# Reading a nanobody interface on a lysozyme inhibitor domain

The surface this nanobody covers is a patch of strands and flanking loops, where charged side chains sit among small nonpolar ones and exposed backbone. It belongs to a C-type lysozyme inhibitor domain-containing protein from Betaproteobacteria.

Target sequence, possibly a single domain of the protein: MPPPASPIRRTLAPAIAASVFAVACAAPEKQPDVPSQDTIACQLNGQRMVIRFLPDEVRFLTPEGERVTLQKVPASSGVRYTNGLVEIRGGGGTPTMPEGLHYVRDGNAWPLRDCVPLMVPAPAK

Starting nanobody: QVQLQESGGGLVQPGGSLRLSCAASGSISDVFFIGWYRQPPGKQREWVATIVRGGETDYADSVKGRFAISRDNAKNTVYLQMNDLKPEDTAVYYCNADGFEGESWGQGTQVTVSS

Numbering runs sequentially along each chain, without an antibody scheme. Every structure and every effect on binding here comes from computation, not experiment.

The nanobody's CDR1 loop lies against target R89, H102 and V104, and CDR2 runs along target A109 to R113. CDR3 reaches target R89, S76 and S77, with framework residues contributing around the edges. Each candidate is made from the best design so far and compared with it, and all substitutions are in the binder.

## 1. Is complex formation favoured or disfavoured by T50N and F100D?

Strongly disfavoured, the prediction says. T50 in CDR2 rests against target H102, while F100 in CDR3 only grazes target G107. Both replacements are more polar, but the candidate cannot be placed reliably on the target, so neither can be singled out.

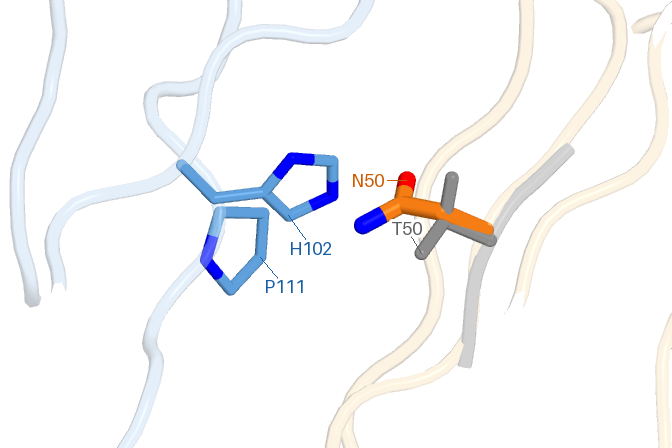
T50N near target H102 and P111, overlaid on the earlier pose, with the old side chain gray, the new one orange and target residues blue. These views use one predicted model apiece and draw its polar contacts as dashes; the text counts only contacts that most of the models share.

## 2. Is binding lower or higher after T50I and D58E?

Much lower, as modelled, and the pose is uncertain. Isoleucine removes the hydroxyl beside target H102. D58, also in CDR2, lies against target P111 and forms a salt bridge with R113. Glutamate keeps the charge but is longer, so fit may be the problem at either site.

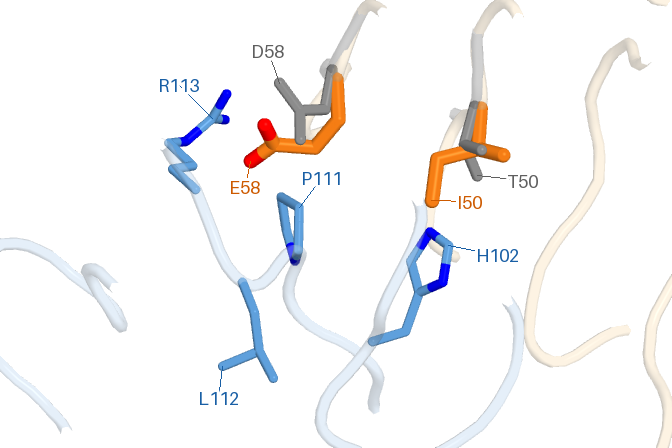
T50I and D58E overlaid on the earlier pose, with target H102, P111, L112 and R113.

## 3. If the binder carried F100E and E103S, would it bind more strongly?

Yes, it is predicted to. Both substitutions are in CDR3, and both give up contact. E100 loses phenylalanine's light touch on target G107, and S103 merely brushes target S76, where glutamate hydrogen-bonded to S76 and S77.

Elsewhere, binder T50 gains a hydrogen bond to target H102, so the interface may settle more comfortably as a whole. The pair is carried forward into the best design so far.

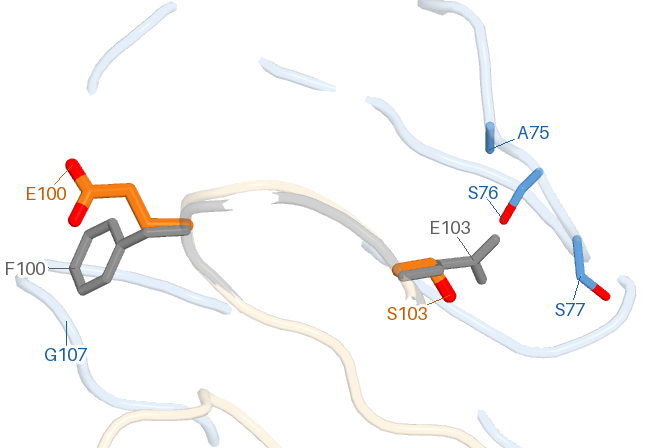
F100E and E103S with target A75, S76, S77 and G107.

## 4. Would I28L and E56V make the binder better?

Probably not; it looks far worse. Position 28 in CDR1 stays clear of the target with either residue. In CDR2, V56 keeps glutamate's contact with target P111 but cannot form its salt bridge to R113. Binder W105 also loses a hydrogen bond to target S76. The missing charge pair is the likeliest cause, though it is not tested alone.

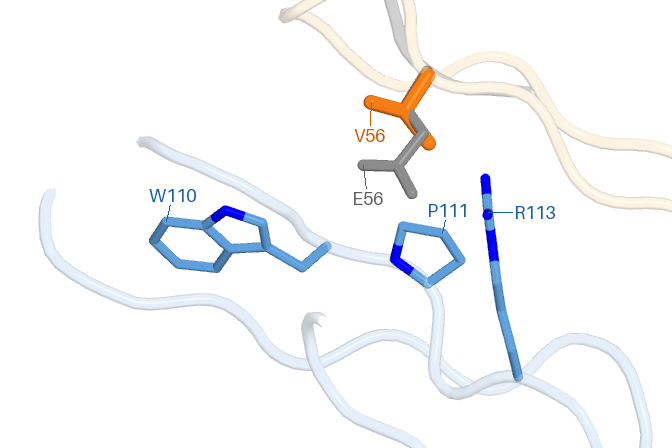
E56V with target W110, P111 and R113.

## 5. Briefly: F33T with S103Y, and binding?

Predicted to impair it badly. F33 in CDR1 lies against target R89 and H102, whereas the smaller threonine touches A109 and bonds to its backbone. Y103 reaches much further than serine, contacting target G90 and G91 and hydrogen-bonding to S77, E99 and G100.

The pose shifts, however. Framework Y37 loses its bond to target G91, and framework W47 leaves target E99 and G100 for R113. The new contacts apparently do not repay those displaced.

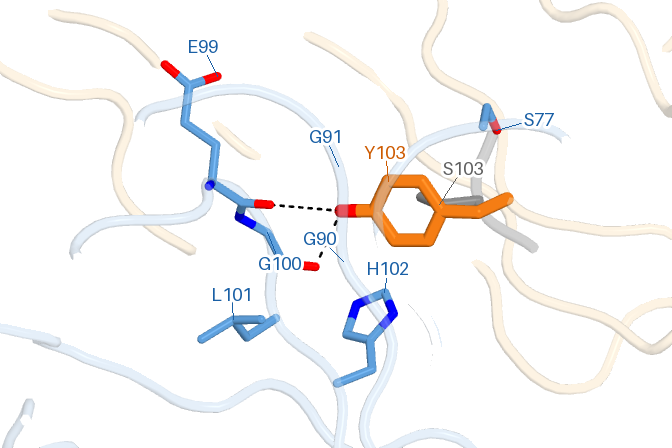
S103Y with target S77, G90, G91, E99 and G100, the old binder overlaid on the new pose.

## 6. Do T50K and D98N favour or disfavour the complex?

They heavily disfavour it in the model, which finds no dependable placement. Lysine puts a long, charged chain where threonine fits against target H102 and bonds to it. Asparagine neutralizes D98 in CDR3, the salt-bridge partner of target R89. Either could be costly.

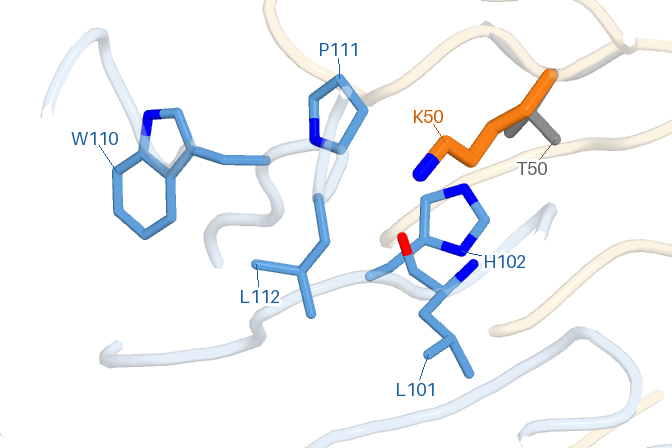
T50K overlaid on the earlier pose, with target H102, W110 and P111.

## 7. After E56G and D98S, is binding lower or higher?

Computed binding is far lower. The salt bridges from E56 to target R113 and from D98 to target R89 both disappear, as does E56's contact with P111. Neither new residue keeps hold of the target, and the nanobody adopts a different pose, suggesting that these acids help orient it.

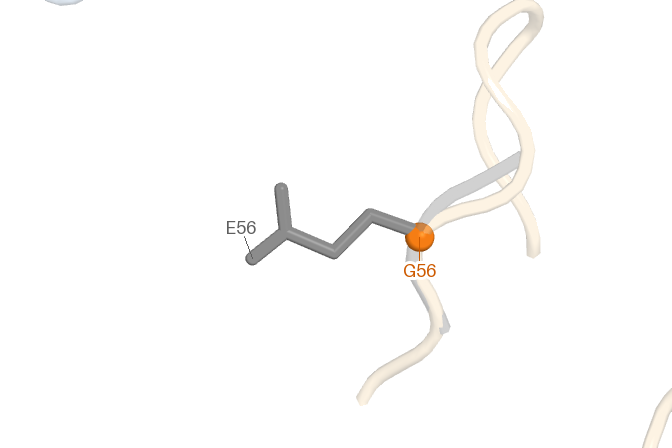
E56G, with the old binder overlaid on the new pose and no target residue close enough to draw.

## 8. With F32Y and R53K, would binding get stronger?

Yes, stronger binding is expected. In CDR1, Y32 keeps phenylalanine's contacts with target R89, V104 and G107. In CDR2, K53 hydrogen-bonds to the backbone of G107, just as arginine does. The ring and the positive charge are both preserved, and the unchanged contacts do not explain the gain. Both substitutions join the best design so far.

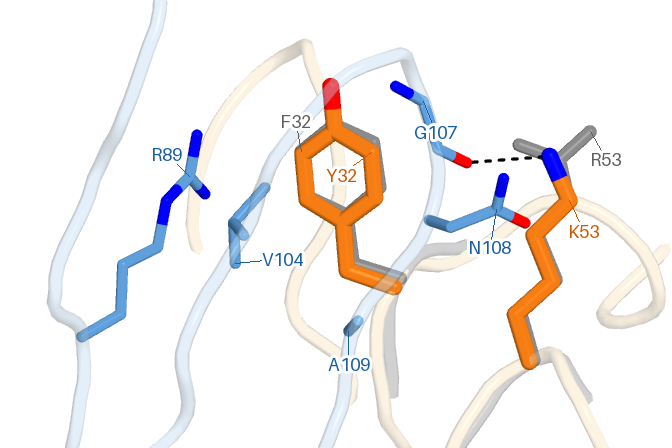
F32Y and R53K with target R89, V104, G107, N108 and A109.

## 9. Would D58E and E100W improve the binder?

Probably not; it looks much worse, and its position on the target is unresolved. Tryptophan adds bulk and removes a negative charge where E100 skims target R89. D58E again lengthens a partner of target R113. Both candidates carrying it fare poorly, but each has a second substitution.

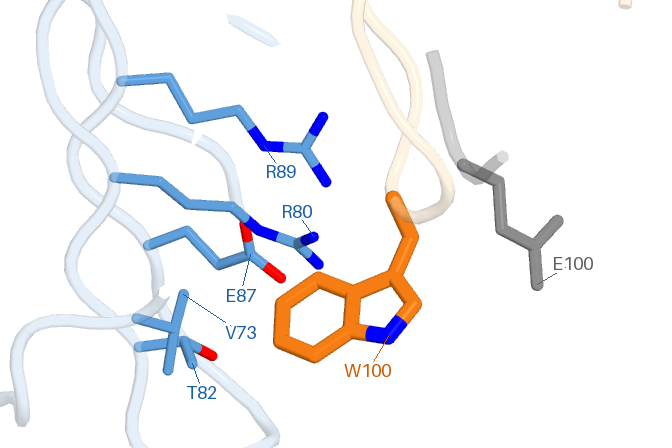
E100W overlaid on the earlier pose, with target R80, E87 and R89.

## 10. In short: F33H with G102Y, and binding?

A large predicted loss, with no trustworthy pose. Histidine puts a smaller, more polar ring against target R89 and H102. Binder G102 in CDR3 only just reaches R89, and tyrosine there might crowd the interface or restrict a loop that needs glycine's flexibility.

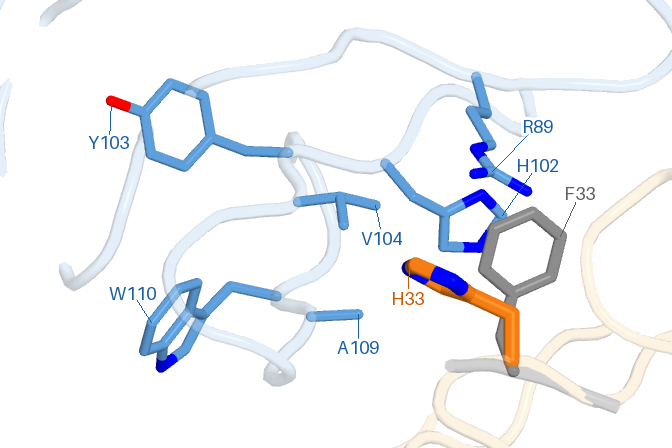
F33H overlaid on the earlier pose, with target R89, H102 and V104.

## 11. Is the complex favoured or disfavoured by Y32V and S103D?

Sharply disfavoured, by prediction. Valine is probably too short to span target R89, V104 and G107 as tyrosine does, and aspartate returns a negative charge to the neighbourhood of target S76. Without a credible pose, the new contacts are unknown.

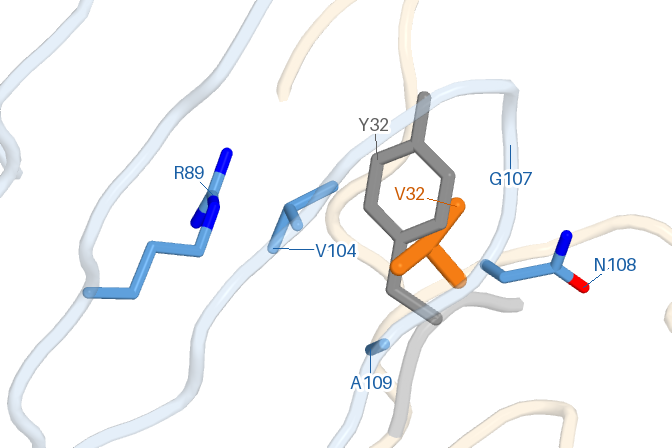
Y32V with target R89, V104 and G107.

## 12. Is binding lower or higher with Y32F and D58F?

Far lower in the model, which cannot settle on a placement. Y32F restores a ring that makes the same contacts in earlier designs. That makes D58F the stronger suspect, since it replaces the acid facing target R113 with a bulky, uncharged group.

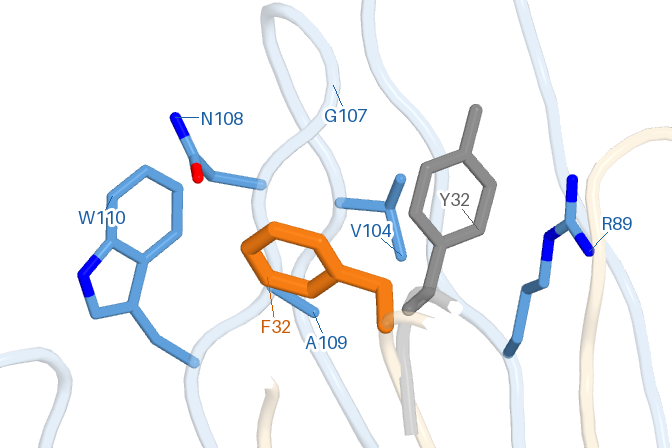
Y32F overlaid on the earlier pose, with target R89, V104 and G107.

## 13. If the binder had Y32L and V52I, would binding strengthen?

No, it is predicted to weaken greatly. L32 keeps target V104 and G107 and picks up N108, but loses R89. In CDR2, V52 sits against target A109, W110 and P111, while the larger isoleucine touches only P111, hinting at a snug site. Framework K64 also loses its salt bridge to target D114.

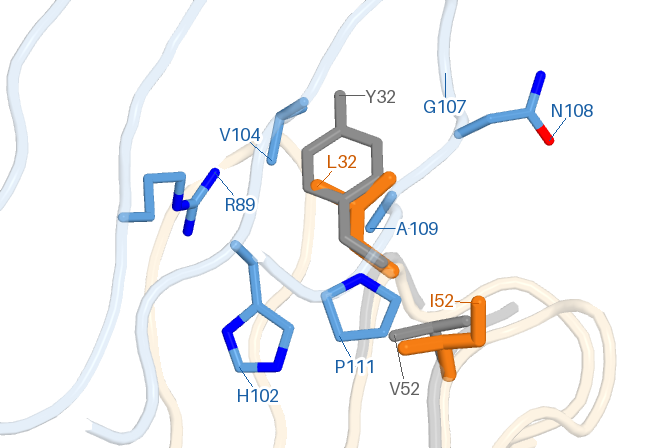
Y32L and V52I with target R89, V104, G107, N108 and P111.

## 14. Would Y32I and F33I make a better binder?

Probably not; it looks about the same. I32 trades target R89 and V104 for N108 and A109, keeping G107. I33 retains target R89 and H102 and adds A109. This nonpolar contact may offset the loss of binder Y37's and T50's hydrogen bonds and of V52's contact with target W110. Rings are apparently not essential here, but the best design so far stays unchanged.

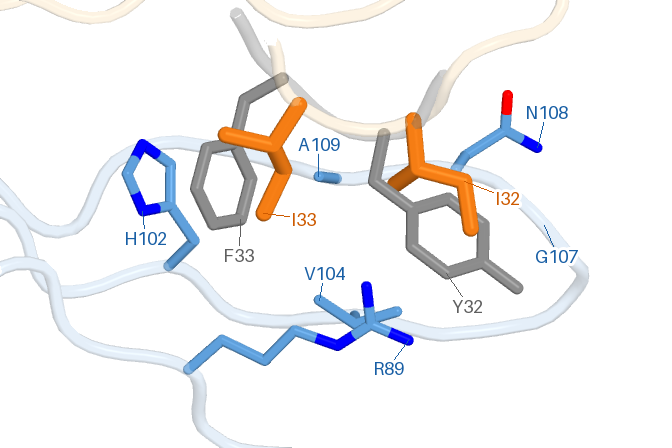
Y32I and F33I with target R89, H102, V104, N108 and A109.

## 15. Briefly: Y32F with V52I, and binding?

Severely impaired, according to the prediction, and the pose is in doubt. The changes are small: a hydroxyl removed near target G107 and a carbon added near P111. Both V52I candidates do badly, which fits a tight site, but both also lose Y32.

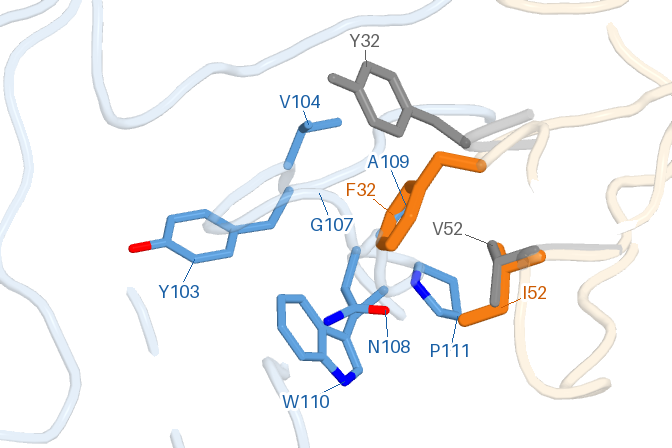
Y32F and V52I overlaid on the earlier pose, with target V104, G107, A109, W110 and P111.

## 16. Do K53F and G102D favour or disfavour complex formation?

They are computed to disfavour it strongly, leaving no convincing pose. A phenylalanine side chain cannot donate lysine's hydrogen bond to target G107. Aspartate at binder position 102 might attract target R89, but it also sacrifices glycine's flexibility. The two effects cannot be separated.

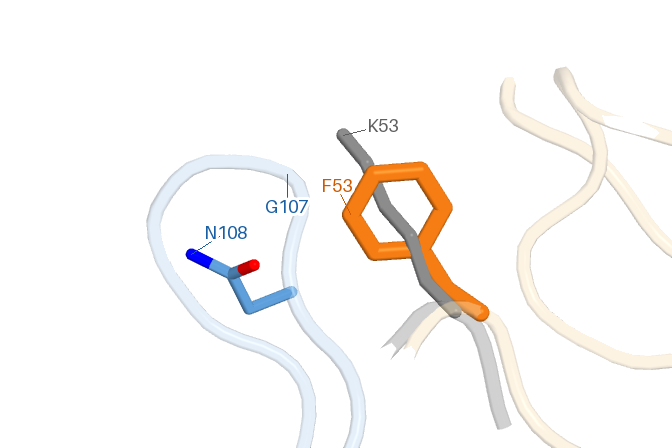
K53F with target G107 and N108.

## What this target wants

The best design overall is candidate 8, carrying F32Y, R53K, F100E and E103S. Its predicted binding is far better than the starting design's, and its interface is modelled with confidence.

Final sequence: QVQLQESGGGLVQPGGSLRLSCAASGSISDVYFIGWYRQPPGKQREWVATIVKGGETDYADSVKGRFAISRDNAKNTVYLQMNDLKPEDTAVYYCNADGEEGSSWGQGTQVTVSS

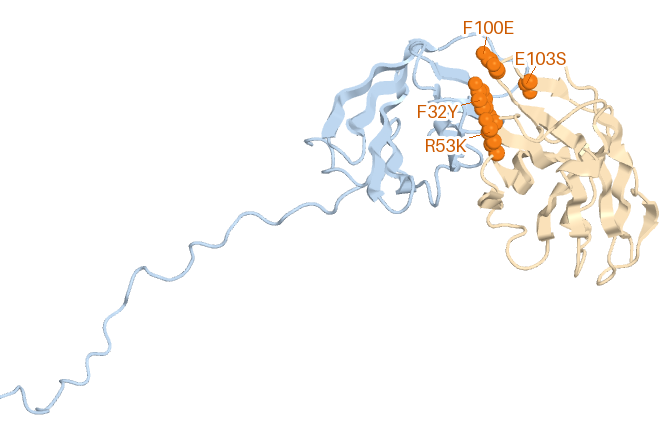
The final complex, with the target pale blue, the binder pale orange and the side chains that differ from the start as orange spheres.

The predictions favour acidic partners for the target's two interface arginines: binder D98 for R89, and E56 and D58 for R113. Between them, they favour compact residues, with T50 bonding to target H102 and V52 fitting against A109 to P111. Binder position 53 suits a hydrogen-bond donor for the G107 backbone.

Binder positions 32 and 33 want substantial, largely nonpolar side chains over target R89, H102 and V104. Tyrosine and phenylalanine serve, and paired isoleucines do about as well. Framework Y37, W47, K64 and W105 complete the rim, while the best CDR3 has only lightly engaged residues at E100, G102 and S103.

The predictions argue against removing the salt bridges, enlarging binder positions 50, 52 or 58, and adding bulk to that lightly engaged stretch of CDR3. Because every candidate changes two residues, these preferences remain inferences about individual positions.